Q: How does a nanobody grip a site where greasy and aromatic side chains lie among charged ones, spread over helices, a strand and loops? That is the problem posed by this PqqD family protein from Thermoplasmata.

The target sequence is: MRVKSEKKGFKLEIDKNAKPIRTAEWYEEEGLIRLKVIKFEGRLGKWLCNTLNKPNHIIVNLDEMGSFIWKRCDGKTTIGEILDELKESMGERFEKEGMEPRSFFFLHMLRNQGFIVWREEE

The starting nanobody is: QVQLVESGGGLVQAGGSLRLSCTASGRLFSGDYMAWFRQAPGKEREFLATVFVGDGFIYYMDSVKGRFTISRDKGKNTVYLQMDSLKPEDTAVYYCTAQNVLNSSLSYWGQGTQVTVSS

The predicted pose of the binder on its target:
Amino acid sequence: MRVKSEKKGFKLEIDKNAKPIRTAEWYEEEGLIRLKVIKFEGRLGKWLCNTLNKPNHIIVNLDEMGSFIWKRCDGKTTIGEILDELKESMGERFEKEGMEPRSFFFLHMLRNQGFIVWREEE
Amino acid sequence: QVQLVESGGGLVQAGGSLRLSCTASGRLFSGDYMAWFRQAPGKEREFLATVFVGDGFIYYMDSVKGRFTISRDKGKNTVYLQMDSLKPEDTAVYYCTAQNVLNSSLSYWGQGTQVTVSS
């Protein structure tokens, strides 16, 4: 039975010819990527962090797959090429762990949060 | 933390339908996604379908496309899996998960619900 506020989502589609490029600060630690994400972008938020002696950022840890993809978001490598390289690197895990859909949602989220950008291939 | 409570499993004849539900207790964030996996006896766990919490975008594996429908009730923090045209091959324990696309260490699993499809 379908409830009143229930919704079906739209199918996620990713252009494999797109070339994602990183736009967030990051560093690598022990082979994994750490994203430095700003909590507050306005003067008020920065003032509050300084006044409370709190950092104006959080650190987001990417896992093995996320780190692999992030490193290749250089504006020159297509999503299709990134997925091919990931498949080669992960072997049987790629299919068994459903890494293609996971990669699509990961890239989708990164773009939505402003951590990467890309142009659709013309 | 997040706890997941699954329901709706059971015994059904081939060609029948079942509707699974998974309710998350605790807060989900825009970077989270909820997914269904299944594991048949003697087989590895298999990803089926997912919905992104942030904007409701969905994805299905080809094996269940057209037969399974994932949907979400944001107000109840609940995800559904409508399973139609069931086959004996769909017999498995079905698991609900909540995971974060940026930090896979934030991963929560339900206890699973058994679905048995008789021929």

A: It has to cover the nonpolar patches without stranding charges or hydrogen-bonding groups. The structures and binding effects discussed here all come from computation, with nothing measured. Numbering is sequential along each chain, with no antibody scheme, and each mutant is compared with the baseline, the best design so far.

Q: Take Y59G/V101L. In the binder's CDR2, Y59 rests against target P101 and F105, while V101 in CDR3 meets target F105, F106 and M109. What happens?

A: Predicted affinity is far lower, and no reliable bound arrangement emerges. Removing a ring may leave a gap, and leucine may crowd the helix, but this pair cannot separate those effects.

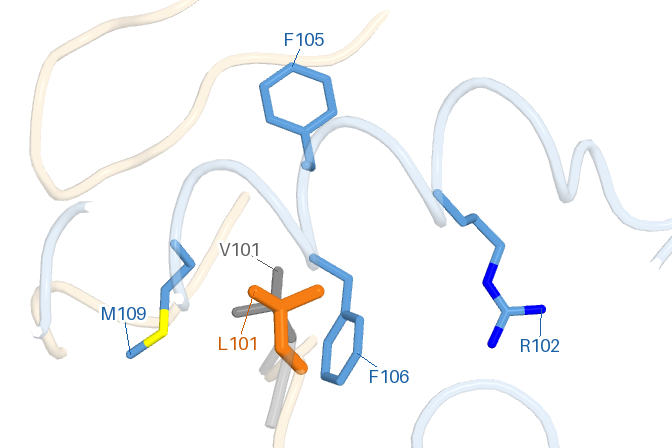
V101L, with the mutant laid onto the earlier pose, shows the old side chain in gray, the new in orange, and target R102, F105, F106 and M109 in blue. Throughout, dashed lines are the polar contacts of just the one model drawn; the text follows the consensus of the predictions, so the two can differ.

Q: What about Y59H alone, replacing that tyrosine beside target P101 and F105?

A: It is predicted to improve binding and becomes the baseline. Histidine keeps P101 but gives up F105, and binder D55 lies less closely against target H108. A compact ring may suffice here, though the contacts do not explain the gain.

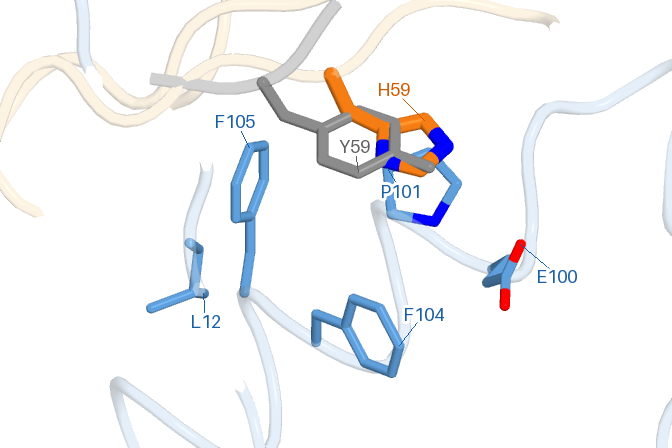
Y59H is shown with target L12, E100, P101, F104 and F105.

Q: In CDR2, binder D55 hydrogen-bonds to target H108, and G56 only grazes target G9 and F10. How does D55N/G56I fare?

A: Predicted affinity is lower. Binder I56 reaches F10, but N55 has no stable partner and the pose shifts. Binder S104 gains hydrogen bonds with target N61, while binder Y33 and T50 leave target F105, and binder F52 leaves H108. Either swap could be disturbing the fit around the helix.

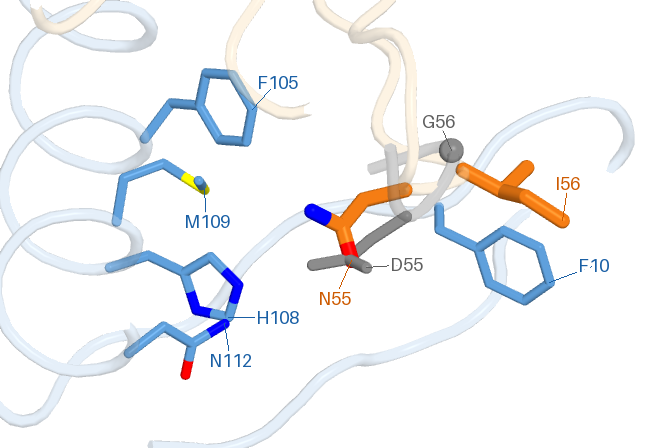
D55N/G56I is shown with target F10, F105, H108, M109 and N112.

Q: Y33R/D55R changes that aspartate and the CDR1 tyrosine, which hydrogen-bonds to target R102 and lies against both it and F105. What is the effect?

A: The pair is predicted to impair binding severely, leaving no trustworthy pose. Arginine at 33 could repel R102, and reversing the charge at 55 could break the link to target H108. Their shares are unknown.

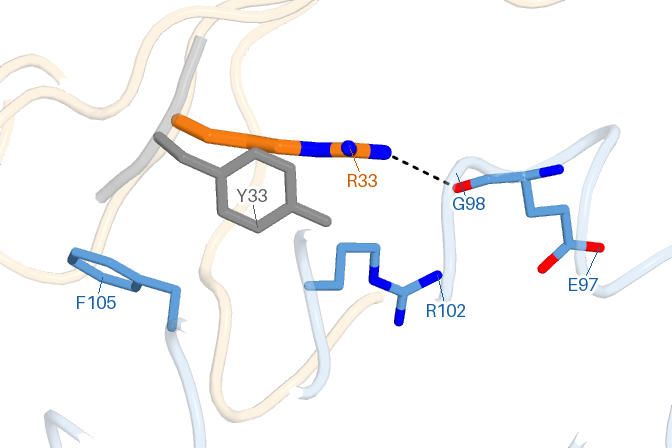
Y33R is shown with target E97, G98, R102 and F105.

Q: Binder F57 in CDR2 sits among target F10, L12 and H108. What does F57I do?

A: Predicted affinity is much lower, and the complex cannot be placed with confidence. Isoleucine is also hydrophobic, so the flat ring's shape and reach probably matter for bridging the target's loop and helix.

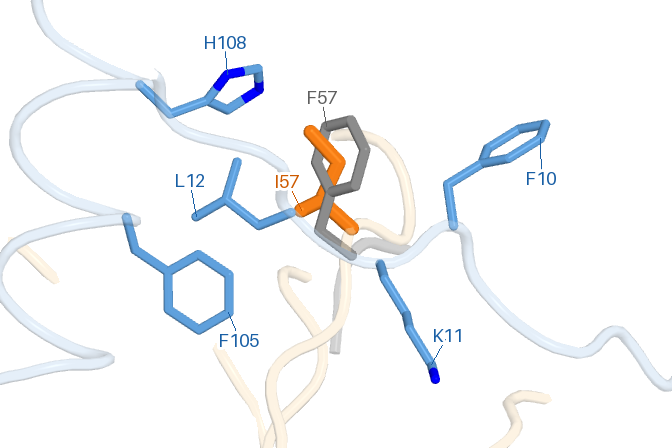
F57I is shown with target F10, K11, L12, F105 and H108.

Q: And S104D? This CDR3 serine hydrogen-bonds to target D63 through both its side chain and its backbone.

A: That swap is predicted to impair binding greatly, with no dependable pose. Putting one carboxylate beside another probably turns a favorable pairing into repulsion.

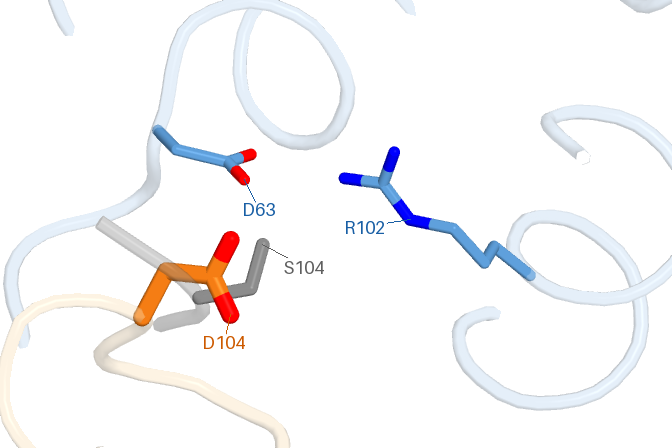
S104D is shown with target D63 and R102.

Q: Y33Q puts a neutral amide where the binder's tyrosine meets target R102 and F105. How does that compare?

A: Predicted affinity is lower. Glutamine hardly reaches R102. Binder F57 picks up F105, but binder T50 loses target P101 and F105, and binder F52 loses target H108. The tyrosine probably supplies a broad surface and a well-placed hydroxyl that glutamine cannot match.

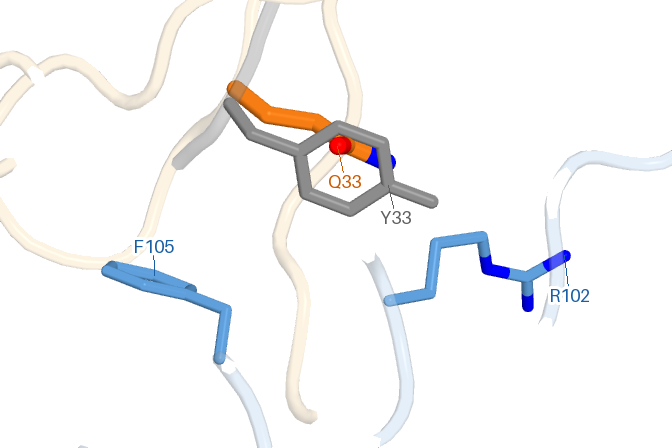
Y33Q is shown with target R102 and F105.

Q: Binder L102 in CDR3 occupies a hydrophobic patch formed by target V60, F106, M109 and L110. What comes of L102Y?

A: Predicted affinity is higher, so this joins Y59H in the baseline. Tyrosine keeps those neighbors, adds target L62, and makes a backbone-to-backbone hydrogen bond with target D63. Binder G56 also gains a backbone bond with target F10. The larger side chain likely fills the space between strand and helix more completely.

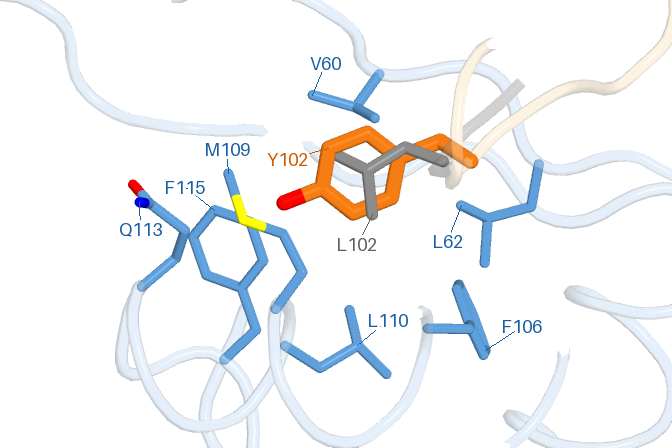
L102Y is shown with target V60, L62, F106, M109, L110, Q113 and F115.

Q: I58T/Y102F alters that tyrosine along with binder I58, which touches target G9 and F10 and pairs its backbone with F10. What is the prediction?

A: Together they are predicted to impair binding badly, and no convincing pose remains. Threonine offers the loop less nonpolar surface, and phenylalanine lacks the hydroxyl. Either might matter, so this does not establish that the hydroxyl is needed.

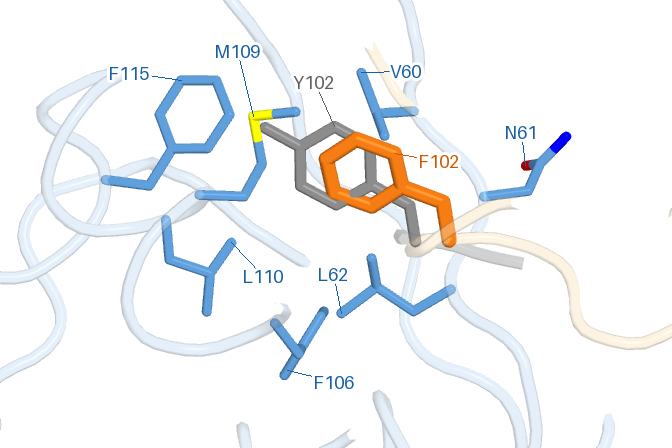
Y102F is shown with target V60, N61, L62, F106, M109, L110 and F115.

Q: Consider F52L/S104A. Binder F52 in CDR2 contacts target F105, H108 and M109, and S104 has its side-chain and backbone bonds to target D63.

A: Predicted affinity is far higher, and both swaps enter the baseline. Leucine touches only F105, and alanine keeps just the backbone bond to D63. In the binder's framework, F47 gains target R102 and M61 gains target G98 and P101, although binder T50 loses P101. Smaller side chains may let the framework settle closer, but neither swap can be credited alone.

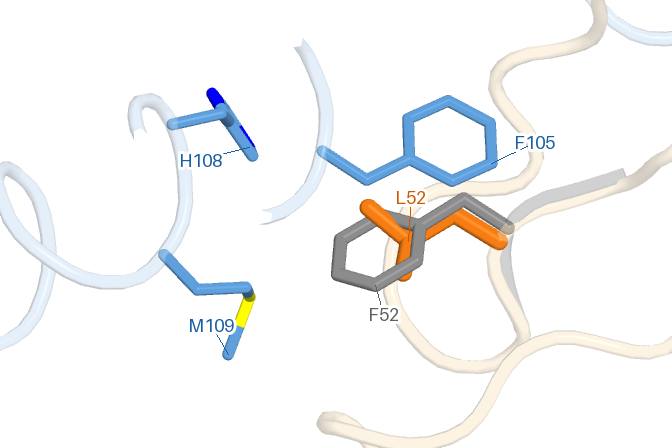
F52L is shown with target F105, H108 and M109.

Q: How about F57P, at the binder ring lying against target F10, L12 and H108?

A: Proline is predicted to impair binding sharply. It retains only F10, while binder D55 loses its hydrogen bond to H108 and binder F47 loses target R102. It seems too short to span the gap, and may also constrain the CDR2 backbone.

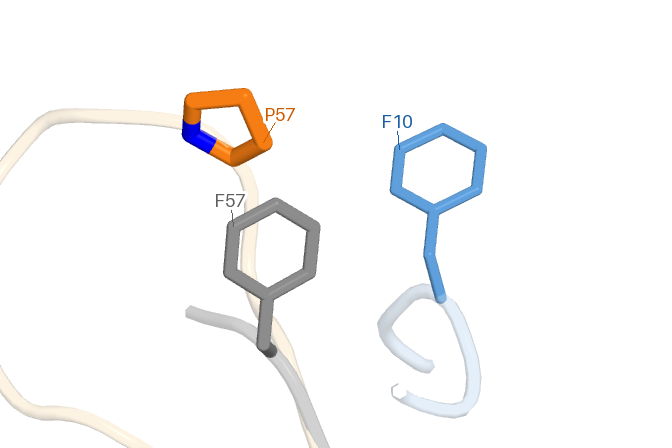
F57P is shown with target F10, with the old binder laid onto the new pose.

Q: F57N offers the same three target residues a polar group. What follows?

A: Predicted affinity is far lower. Asparagine touches L12 and H108, even hydrogen-bonding to the latter, but loses F10. Binder L52 and I58 gain contacts, while binder F47 loses target K96, E97 and R102. A new hydrogen bond apparently cannot replace the aromatic surface.

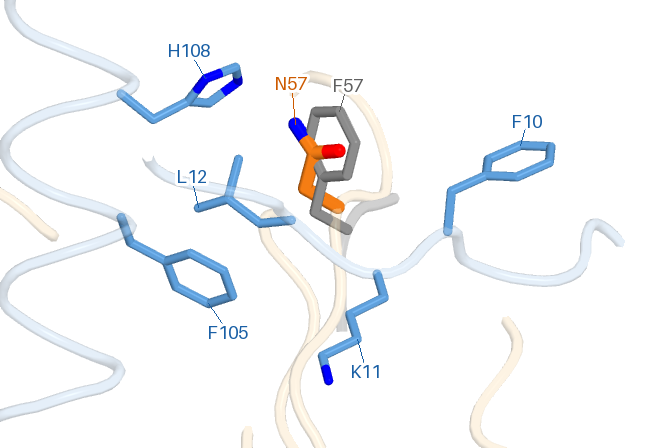
F57N is shown with target F10, K11, L12, F105 and H108.

Q: Binder A104 holds target D63 through its backbone alone. What does A104Y change?

A: It is predicted to impair binding. Tyrosine keeps that bond and leans on target D63 and R102, but binder N103 loses D63 and binder F47 loses R102. The bulky ring may simply displace its neighbors' contacts.

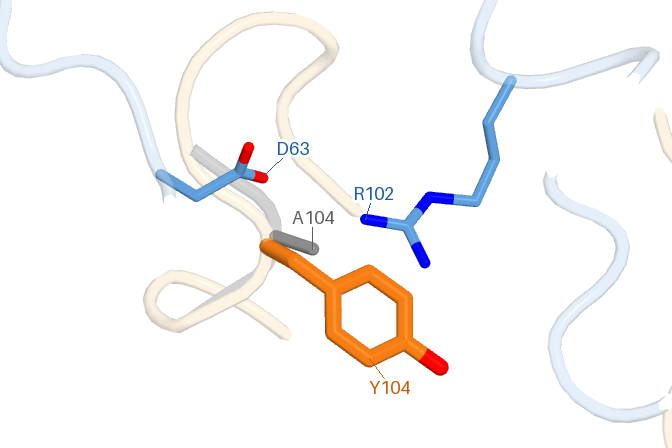
A104Y is shown with target D63 and R102.

Q: In this baseline, binder V101 touches only target M109. What about V101L by itself?

A: Predicted affinity is lower. Leucine keeps M109 and reaches target F105, as binder F57 now does too, but binder Y33 loses F105. The longer side chain may compete with the tyrosine for that surface.

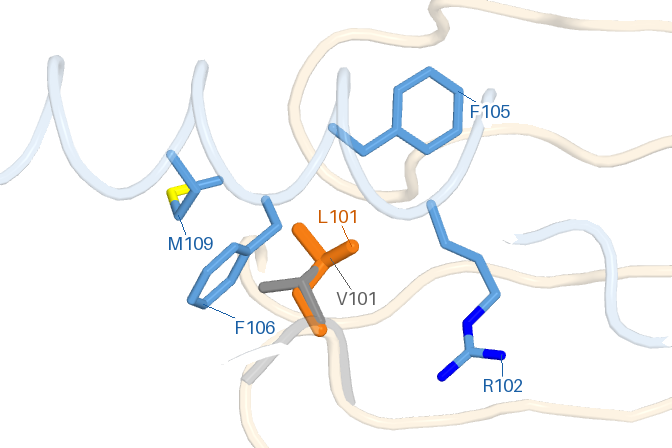
V101L is shown with target R102, F105, F106 and M109.

Q: F57L/Y102Q replaces the binder ring at target F10, L12 and H108, and the one at target V60, L62, F106, M109 and L110. How does it do?

A: This mutant is predicted to impair binding heavily. Leucine keeps the same neighbors, but glutamine retains only F106 and loses the backbone bond to target D63. Binder F47 also loses target K96 and E97. Emptying the hydrophobic patch is a plausible cause, though the other swaps at 57 suggest leucine could contribute.

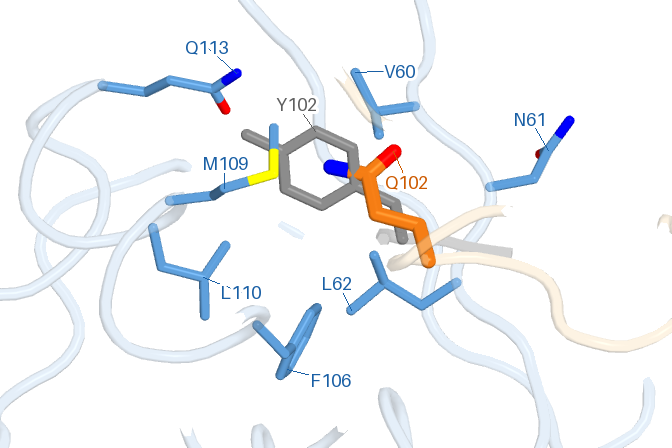
Y102Q is shown with target V60, N61, L62, F106, M109, L110 and Q113.

Q: Binder G56 makes only glancing contact with target G9 and F10. What is expected of G56L?

A: Predicted affinity is lower. Leucine's backbone hydrogen-bonds with F10, but its side chain finds no partner. Binder F57 gains target F105, while binder F47 loses target R102 and binder M61 loses target G98. Glycine may allow a turn that larger residues strain.

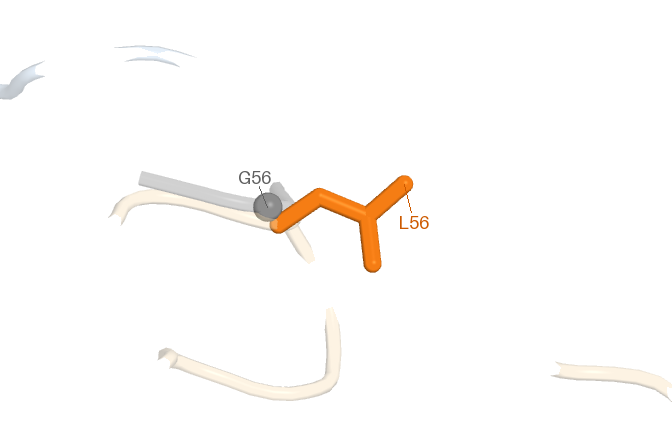
G56L is shown with no target residue near enough to be drawn.

Q: And Y33K, where the binder's tyrosine bonds to target R102 and covers it and F105?

A: Predicted affinity is much lower. Lysine keeps F105 but loses R102. Farther away, binder R19 loses its salt bridge with target E6, and binder F47 its backbone bond with target K96. Losing the ring and placing a positive charge near R102 probably both count, consistent with the milder predicted penalty for neutral glutamine.

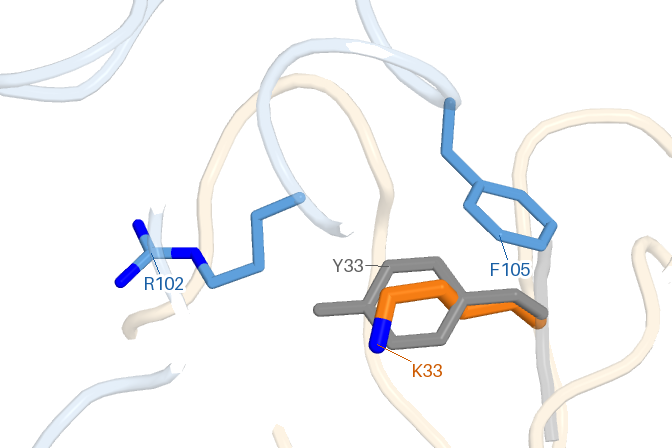
Y33K is shown with target R102 and F105.

Q: Which design comes out best overall?

A: The one carrying F52L/Y59H/L102Y/S104A. Its predicted affinity is far higher than the starting nanobody's, and its interface is modelled with confidence.

Its sequence is: QVQLVESGGGLVQAGGSLRLSCTASGRLFSGDYMAWFRQAPGKEREFLATVLVGDGFIHYMDSVKGRFTISRDKGKNTVYLQMDSLKPEDTAVYYCTAQNVYNASLSYWGQGTQVTVSS

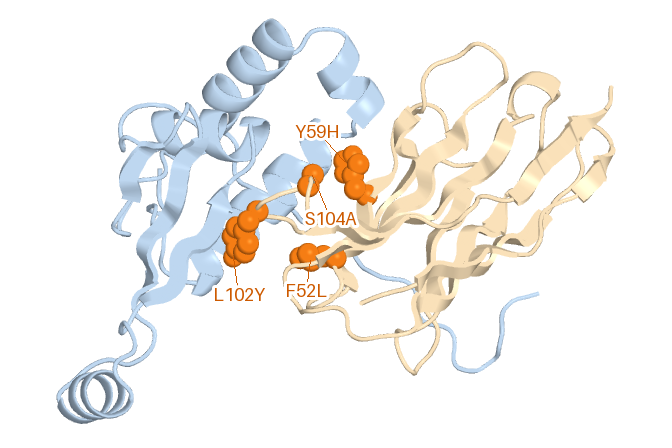
The whole final complex shows the target in pale blue and the binder in pale orange, with side chains that differ from the start as orange spheres.

Q: So what does this target want from a binder?

A: The predictions favor well-placed aromatic side chains: binder F57 bridging target F10, L12 and H108, binder Y33 against target R102 and F105, and binder Y102 in the hydrophobic patch between target V60 and L110.

Around these, they favor modest size: histidine at binder 59, valine at 101, glycine at 56, and leucine at 52 together with alanine at 104. The best model also keeps binder D55 bonded to target H108, the backbone of binder I58 paired with target F10, and framework F47 and M61 against the region around target P101, although none of these is changed alone.

They disfavor negative charge beside target D63, positive charge facing target R102, loss of the ring at binder 33 or 57, and extra bulk at binder 56, 101 or 104, where a local gain tends to cost contacts elsewhere.